Q: Let's begin with the target, a DUF3347 domain-containing protein from Chitinophaga, and a three-helix minibinder of 78 residues. These are the two sequences.

Target: MRKLLLLLLALAPFTILSAQNKRAIKHNQSLSVAYLAIKDGLVKNDSIAVKKAAIAMTAALEEFKPAGMKAYSQQTFDATKTRLLADVTSMAGTQNVNKQRKYFAGCSEAFWQLTGIIPMYKSTFYYQQCPMTGVTWVSNTDEIKNPYYPKNMLTCGKVIGEHTVSL

Starting binder: DEEEEEAYEIYEEFRKELMRLLKESDDEEEIRELAQKIIMELFKKLIRRGFKDWELMMELEDKFSEELEEYIRRKRRR

Here is the predicted structure of the unmutated complex.
Amino acid sequence: MRKLLLLLLALAPFTILSAQNKRAIKHNQSLSVAYLAIKDGLVKNDSIAVKKAAIAMTAALEEFKPAGMKAYSQQTFDATKTRLLADVTSMAGTQNVNKQRKYFAGCSEAFWQLTGIIPMYKSTFYYQQCPMTGVTWVSNTDEIKNPYYPKNMLTCGKVIGEHTVSL
Amino acid sequence: DEEEEEAYEIYEEFRKELMRLLKESDDEEEIRELAQKIIMELFKKLIRRGFKDWELMMELEDKFSEELEEYIRRKRRR
Repeated sequence: MRKLLLLLLALAPFTILSAQNKRAIKHNQSLSVAYLAIKDGLVKNDSIAVKKAAIAMTAALEEFKPAGMKAYSQQTFDATKTRLLADVTSMAGTQNVNKQRKYFAGCSEAFWQLTGIIPMYKSTFYYQQCPMTGVTWVSNTDEIKNPYYPKNMLTCGKVIGEHTVSL
Repeated sequence: DEEEEEAYEIYEEFRKELMRLLKESDDEEEIRELAQKIIMELFKKLIRRGFKDWELMMELEDKFSEELEEYIRRKRRR
């Protein structure tokens, strides 16, 4: 009985840390959901949907839980989060879709960096680029739907990187 | 500024080509294919001239699309 109690006490810290990591990963997933909603809104030329998704992404960034992230990544994360939050906040502050696209370019570069340092549920991200202008974005599919020039150049793009994140 | 003025002069060259080609077709699908080719050639020329302002290119695409859609609407009313 006493040895069994000591064994249970030795296991408790590991179960608490695992639960914290899973909760953090679930919160991190809401970040990618919001980012992809912004991208899809820009493809549809829907500035109201983009504004709503940018507000959601702002909330996800402010509520982000760092558990499960390597300590040596924290400084890079803080700098990247600051840049991302600035762009997403500015995007939420306008209904002009081309101003939203301006902020989305920086948002996309910052989000791509985050996918390399934060844990998420099993997700594949494709880094995509318009070869004519060099602007980039991230998608959860390899299908090209250009969020910057959807009216006349919807399929102008190529995959330039791929990142699979897993627990 | 002087770079922006040059970009709009180049835009006008391609807009005139678009309008000329649109007079030759009544098929909306063909019109949209021609317009896509023209806007791509405009972007290639701007890039070769050293323009790197994607915000300006977004504005030019919007302007091009508005003129195209207005022409198509006028054509549907006839």

How does the starting design sit on the target?

A: It lies against the target with helices 2 and 3, while helix 1 has no listed contact. From helix 2, binder residues I39, M40, F43, K44 and I47 lean on a largely nonpolar patch that includes target M132, Y149 and M153, and Q36 hydrogen-bonds to the backbone of target N152. From helix 3, W54 covers target A105 and V135, M58 sits among N98, R101, Y148 and Y149, and E55 pairs with K102. E61, D62 and S65 add polar contacts to N98, K151 and N152. All of this, poses and binding outcomes alike, is computed from models of the complex, not measured.

Q: Take helix 2 first. What does M40V do, where M40 touches target M132 and M153?

A: Predicted binding is unchanged, so M40 stays in the best design so far. V40 still meets M153 but loses M132, and the neighboring K44 loses M132 too. Valine is shorter than methionine, which probably explains the lost reach; the prediction doesn't penalize it.

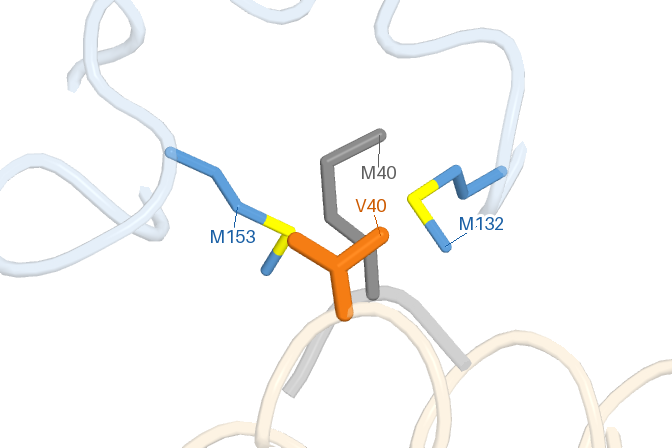
M40V, with the old side chain in gray, the new one in orange and target residues M132 and M153 in blue. In every panel, a dashed line is a polar contact in that particular model; the text counts only contacts that most of the models share.

Q: On helix 3, E59 only grazes target N98. What about E59D?

A: By the calculation this design neither gains nor loses, and E59 is kept. D59 does form a hydrogen bond to N98 that E59 lacks. Both side chains carry the same charge, so the change is small, and the added bond alone doesn't shift predicted binding here.

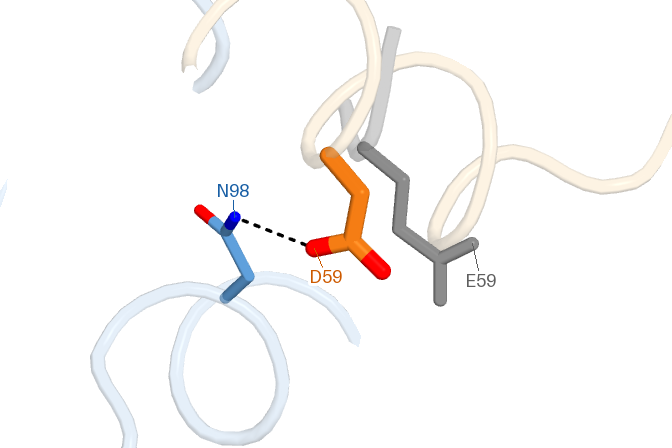
E59D beside target N98.

Q: M57, also on helix 3, has slight contact with target T133 and Y149. How does M57F fare?

A: It comes out level with the best design so far, which keeps M57. F57 settles more fully against T133 and Y149, as might be expected of a larger aromatic side chain near a tyrosine. In this setting, the fuller contact brings no computed benefit.

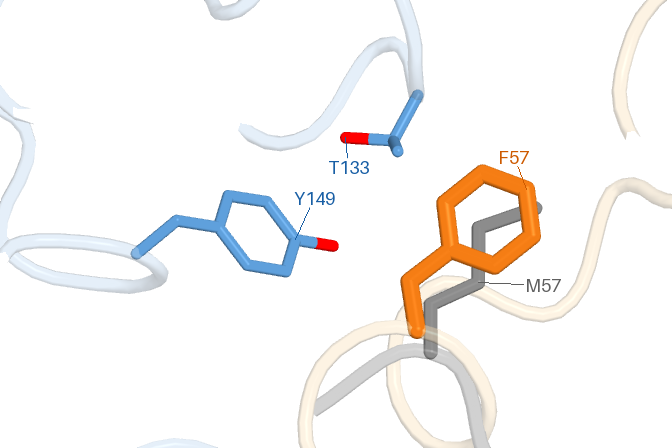
M57F with target residues T133 and Y149.

Q: D62 hydrogen-bonds to target N98 and forms a salt bridge with target K151. What happens with D62H?

A: Predicted binding holds steady, and D62 is retained. H62 just brushes N98, and the salt bridge is gone, since histidine lacks aspartate's negative charge. The prediction therefore seems not to depend heavily on those two polar contacts in this design.

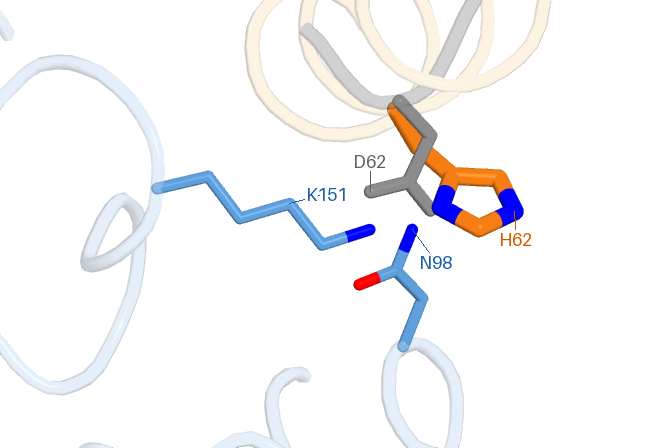
D62H with target residues N98 and K151.

Q: Now two substitutions together: K44M on helix 2, where K44 rests on target M132, and S65D on helix 3, where S65 hydrogen-bonds to target N152.

A: The pair is predicted to bind far worse, and neither substitution is carried forward. The model can't place this variant reliably, so its new contacts can't be read. Methionine should tolerate a nonpolar neighbor like M132, while S65D adds a negative charge; which of the two does the harm is not separable.

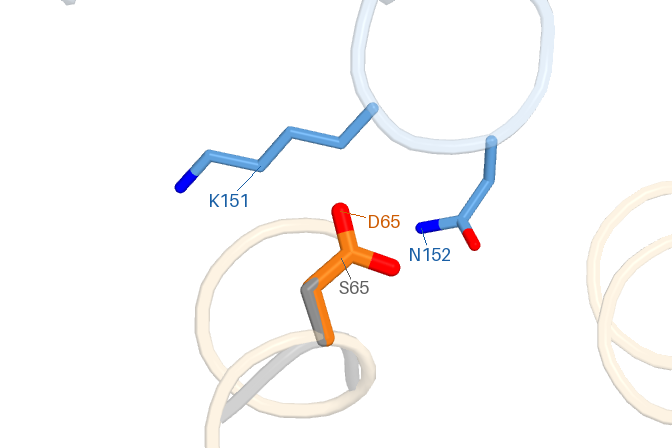
S65D, the variant laid onto the earlier design's pose, with target residues K151 and N152.

Q: F64 on helix 3 has only a light touch on target N152. What does F64M do?

A: It makes no real difference to predicted binding, and F64 remains. M64 has no lasting contact with the target. Elsewhere, W54 picks up target T133 while K44 loses M132. With so little contact at position 64 to begin with, a neutral result is unsurprising.

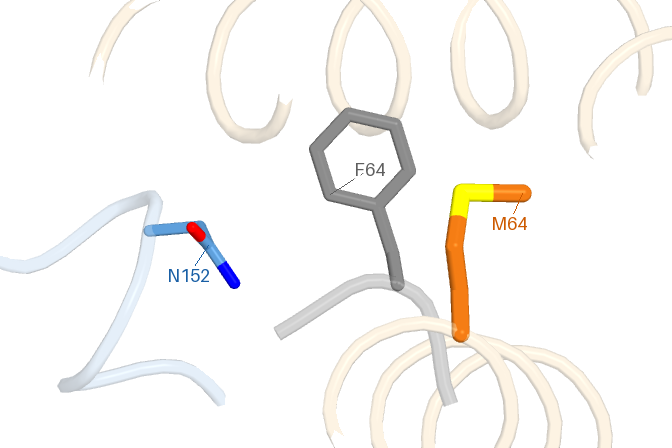
F64M near target residue N152.

Q: The next design pairs F43I on helix 2, where F43 meets target Y149 and M153, with M57Y on helix 3, near T133 and Y149.

A: This pair is disfavored by the calculation, and the best design so far stands. No dependable pose emerges, so the new contacts are unknown. Isoleucine gives up the aromatic ring that F43 places against Y149, a plausible cost, but M57Y changes at the same time and could share the blame.

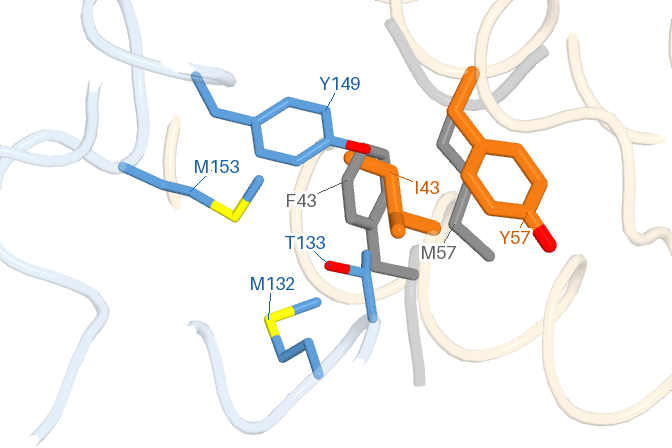
F43I and M57Y with target residues M132, T133, Y149 and M153.

Q: E61 on helix 3 lies against target Y149 and N152 and hydrogen-bonds to the N152 backbone. How does E61H do?

A: It is predicted to bind better and becomes the best design so far, with H61 carried forward. H61 keeps Y149 and the bond to the N152 backbone, and adds contact with K151. F64 gains N152, though Q36 gives up its own bond to that residue's backbone. Histidine's flat ring may suit the tyrosine while its polar atoms still serve the loop.

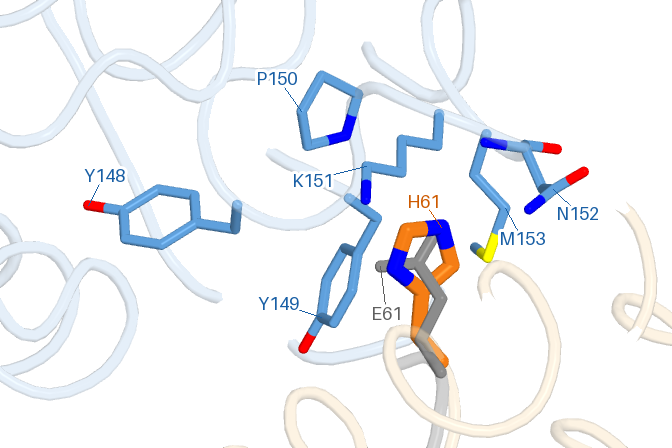
E61H with target residues Y148, Y149, P150, K151, N152 and M153.

Q: With H61 in place, four substitutions come together: M40F on helix 2, and W54F, M57K and D62Y on helix 3. In this design W54 covers target K102, A105, T133, V135 and Y148, and its backbone hydrogen-bonds to Y149.

A: The combination is computed to be unfavorable, so all four are dropped. The modelled pose isn't trustworthy enough to give new contacts. M57K puts a charged side chain where M57 touches T133, and D62Y removes the acid that bonds to N98. Either could hurt, but nothing here isolates a culprit.

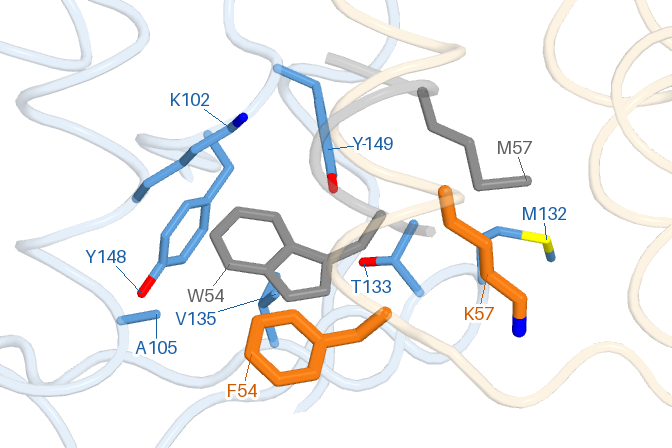
W54F and M57K with target residues K102, A105, M132, T133, V135, Y148 and Y149.

Q: Another foursome: I39N and F43Y on helix 2, W54Q and D62N on helix 3. Here I39 touches target N152 and M153, and F43 touches M132, T133, Y149 and M153.

A: Predicted binding is greatly reduced, and none of the four is kept. Again the model gives no firm placement. All four new side chains are polar, and three of them replace nonpolar ones that face the target, so a weakened nonpolar contact is a reasonable inference for the group as a whole.

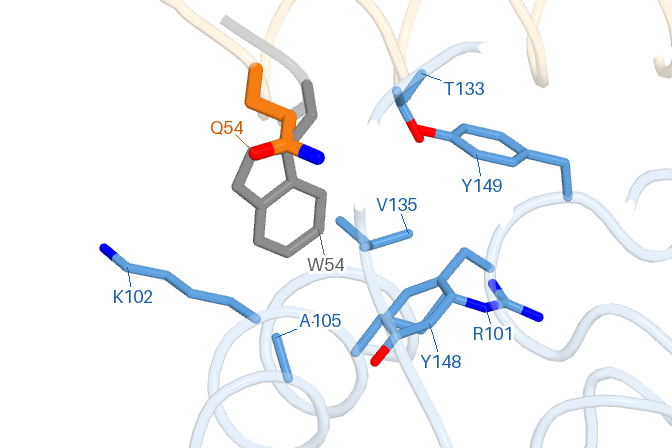
W54Q, the variant laid onto the earlier design's pose, with target residues R101, K102, A105, T133, V135, Y148 and Y149.

Q: What about F43Y with K44A, both on helix 2? K44 is against target M132.

A: This design is far inferior by the calculation, and F43 and K44 both stay. Its pose is too uncertain to interpret. Alanine is too short to replace lysine's reach toward M132, and tyrosine brings a hydroxyl into F43's mostly nonpolar surroundings. Either change might matter.

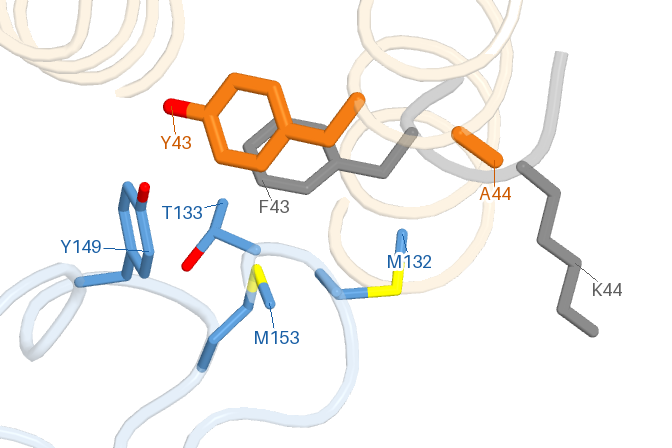
F43Y and K44A with target residues M132, T133, Y149 and M153.

Q: Now W54 changes alone, to D: W54D on helix 3, at the wide contact with K102, A105, T133, V135 and Y148.

A: It is favored by a large margin and becomes the best design so far, so D54 joins H61. Yet the contacts shrink: D54 only skims target V135 and Y149, E55 loses K102 and F64 loses N152, while M57 gains Y149. The listed contacts don't explain the improvement. They do show that a broad aromatic contact here isn't required for a good prediction.

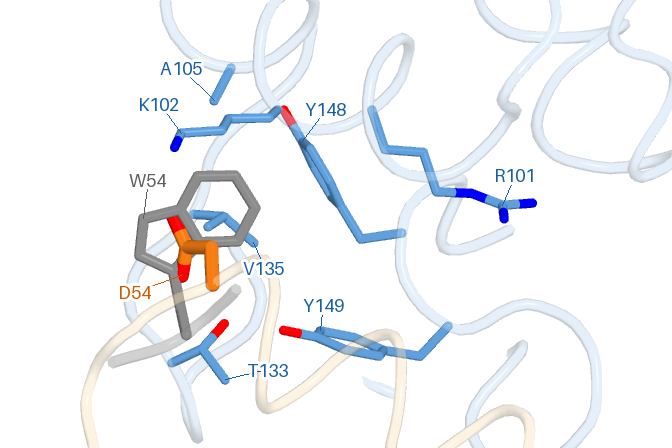
W54D with target residues R101, K102, A105, T133, V135, Y148 and Y149.

Q: Does K16A on helix 1, away from the target, change anything?

A: No, predicted binding is unchanged, and K16 stays. Neither side chain has a lasting contact with the target, which fits a neutral result.

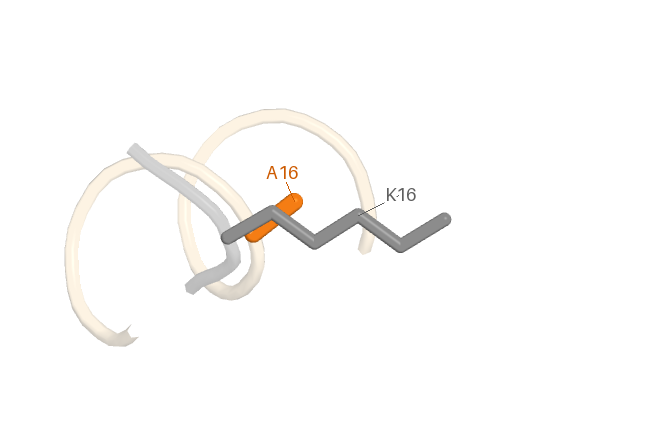
K16A on helix 1, with no target residue close enough to be drawn.

Q: Next come F43I on helix 2 and D54A, M58R and D62E on helix 3. M58 sits among target N98, R101, Y148 and Y149.

A: The calculation puts this design far behind, and all four substitutions are discarded. The binder shifts to a different pose, and all four positions lose their target contacts. M58R sets a positive charge close to target R101, so repulsion is one possible cause, but the effects of the four can't be pulled apart.

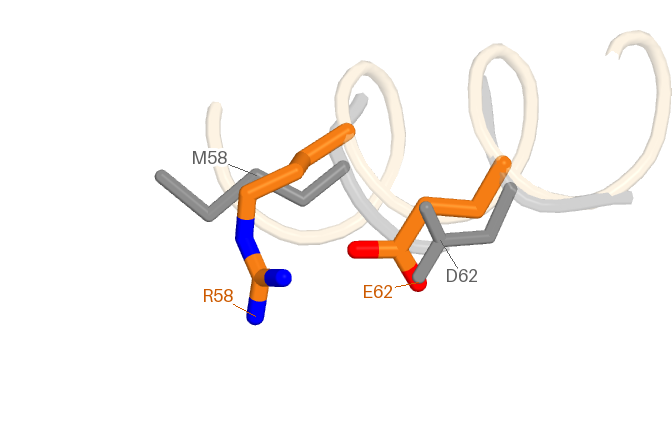
M58R and D62E, with the old binder laid onto the new pose and no target residue close enough to be drawn.

Q: And I39L on helix 2 with E59Q, F64G and L68M on helix 3? I39 touches N152 and M153; the other three have only marginal target contact.

A: Predicted binding is much worse, and the best design so far is untouched. No reliable pose is found. F64G is a reasonable suspect, because glycine has no side chain and tends to destabilize helices, but it isn't tested alone here.

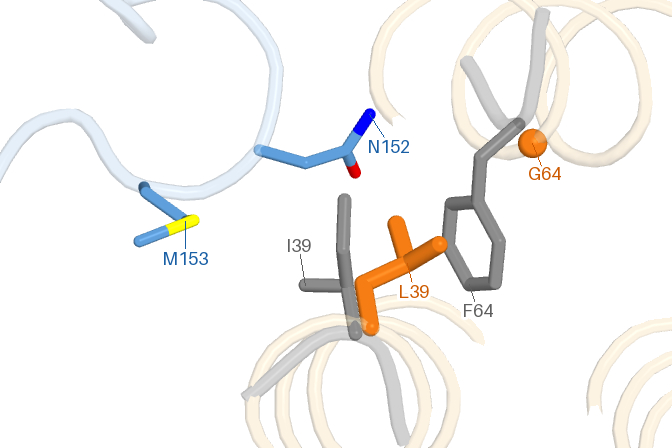
I39L and F64G, the variant laid onto the earlier design's pose, with target residues N152 and M153.

Q: Four more together: A35F, K37R and M40K on helix 2, with M57F on helix 3. A35 and K37 have no steady target contact, M40 touches M132, M153 and C156, and M57 touches Y149.

A: This set is predicted to bind better, and all four are carried forward. F35 now reaches target N152, F57 covers both T133 and Y149, and K40 keeps M132 and M153 but leaves C156. R37 still touches nothing. R32 and Q36 gain hydrogen bonds to N152, Q36's to its backbone, while F43 loses M153 and K44 loses M132. The larger ring at 35 may help by filling space near N152, but the gain belongs to the set.

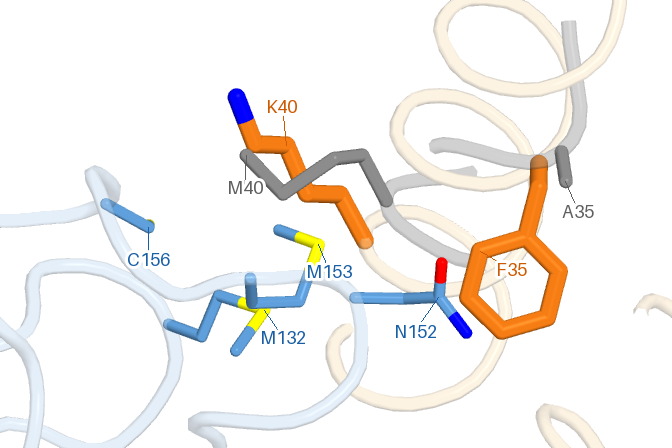
M40K and A35F with target residues M132, N152, M153 and C156.

Q: Finally in this region of helix 3, M58A and E59D are made together. M58 touches N98, R101, Y148 and Y149; E59 grazes N98.

A: The pair is computed to be favorable, and both substitutions are kept. A58 touches only N98, while D59 hydrogen-bonds to N98. E55 gains K99 and K102, and E69 gains a hydrogen bond to N152. The smaller alanine may leave room for these polar contacts, though the two effects aren't separated.

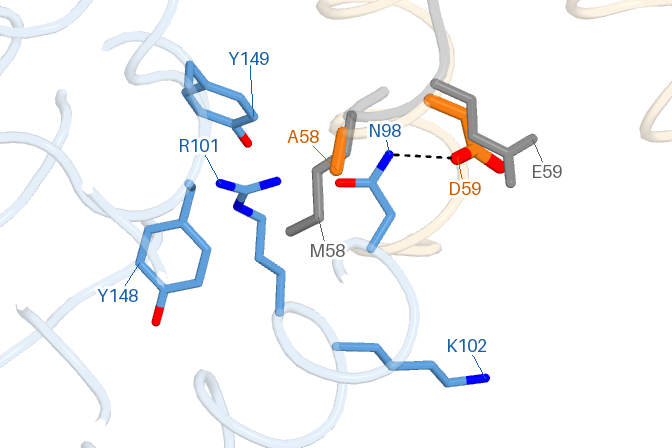
M58A and E59D with target residues N98, R101, K102, Y148 and Y149.

Q: So which design is the overall best?

A: It is the one just described, carrying A35F, K37R, M40K, W54D, M57F, M58A, E59D and E61H. It is predicted to bind far better than the starting design, with a confidently modelled interface.

Final binder: DEEEEEAYEIYEEFRKELMRLLKESDDEEEIRELFQRIIKELFKKLIRRGFKDDELFADLHDKFSEELEEYIRRKRRR

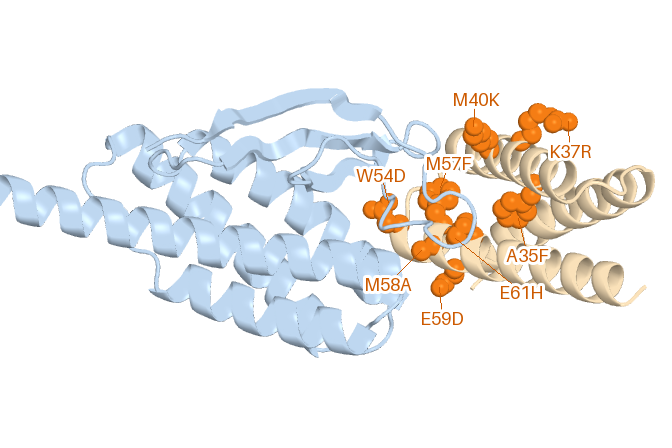
The whole final complex, with the target in pale blue, the binder in pale orange and the side chains that differ from the start as orange spheres.

Q: What, then, does this target want from a binder?

A: The predictions favor nonpolar and aromatic side chains from the middle of helix 2 and from position 57, set against target M132, T133, Y149 and M153. F43 is best left alone: I and Y appear there only in designs that fare worse, though always with other changes. I39 has a similar, equally confounded record. Position 40 is more tolerant, since V is neutral and K belongs to a favorable set. F57 is neutral alone and part of that same set, whereas Y and K at 57 occur only in losing combinations.

The clearest single lessons are on helix 3. D at 54 is strongly favored over W, for reasons the contacts don't reveal, and H at 61 is favored over E beside Y149, K151 and N152. Around target N98, K99 and K102, the best design uses small or acidic residues: E55, A58 and D59. M58R appears only in a failed group, so a positive charge there is a risk, not a proven fault. D62 is worth keeping, although H is tolerated in the starting design.

At target N152, polar side chains such as R32, Q36, H61, S65 and E69 supply hydrogen bonds, with F35 alongside. What the predictions advise against is changing several contact residues at once: most such designs lose, and they rarely show which change is to blame.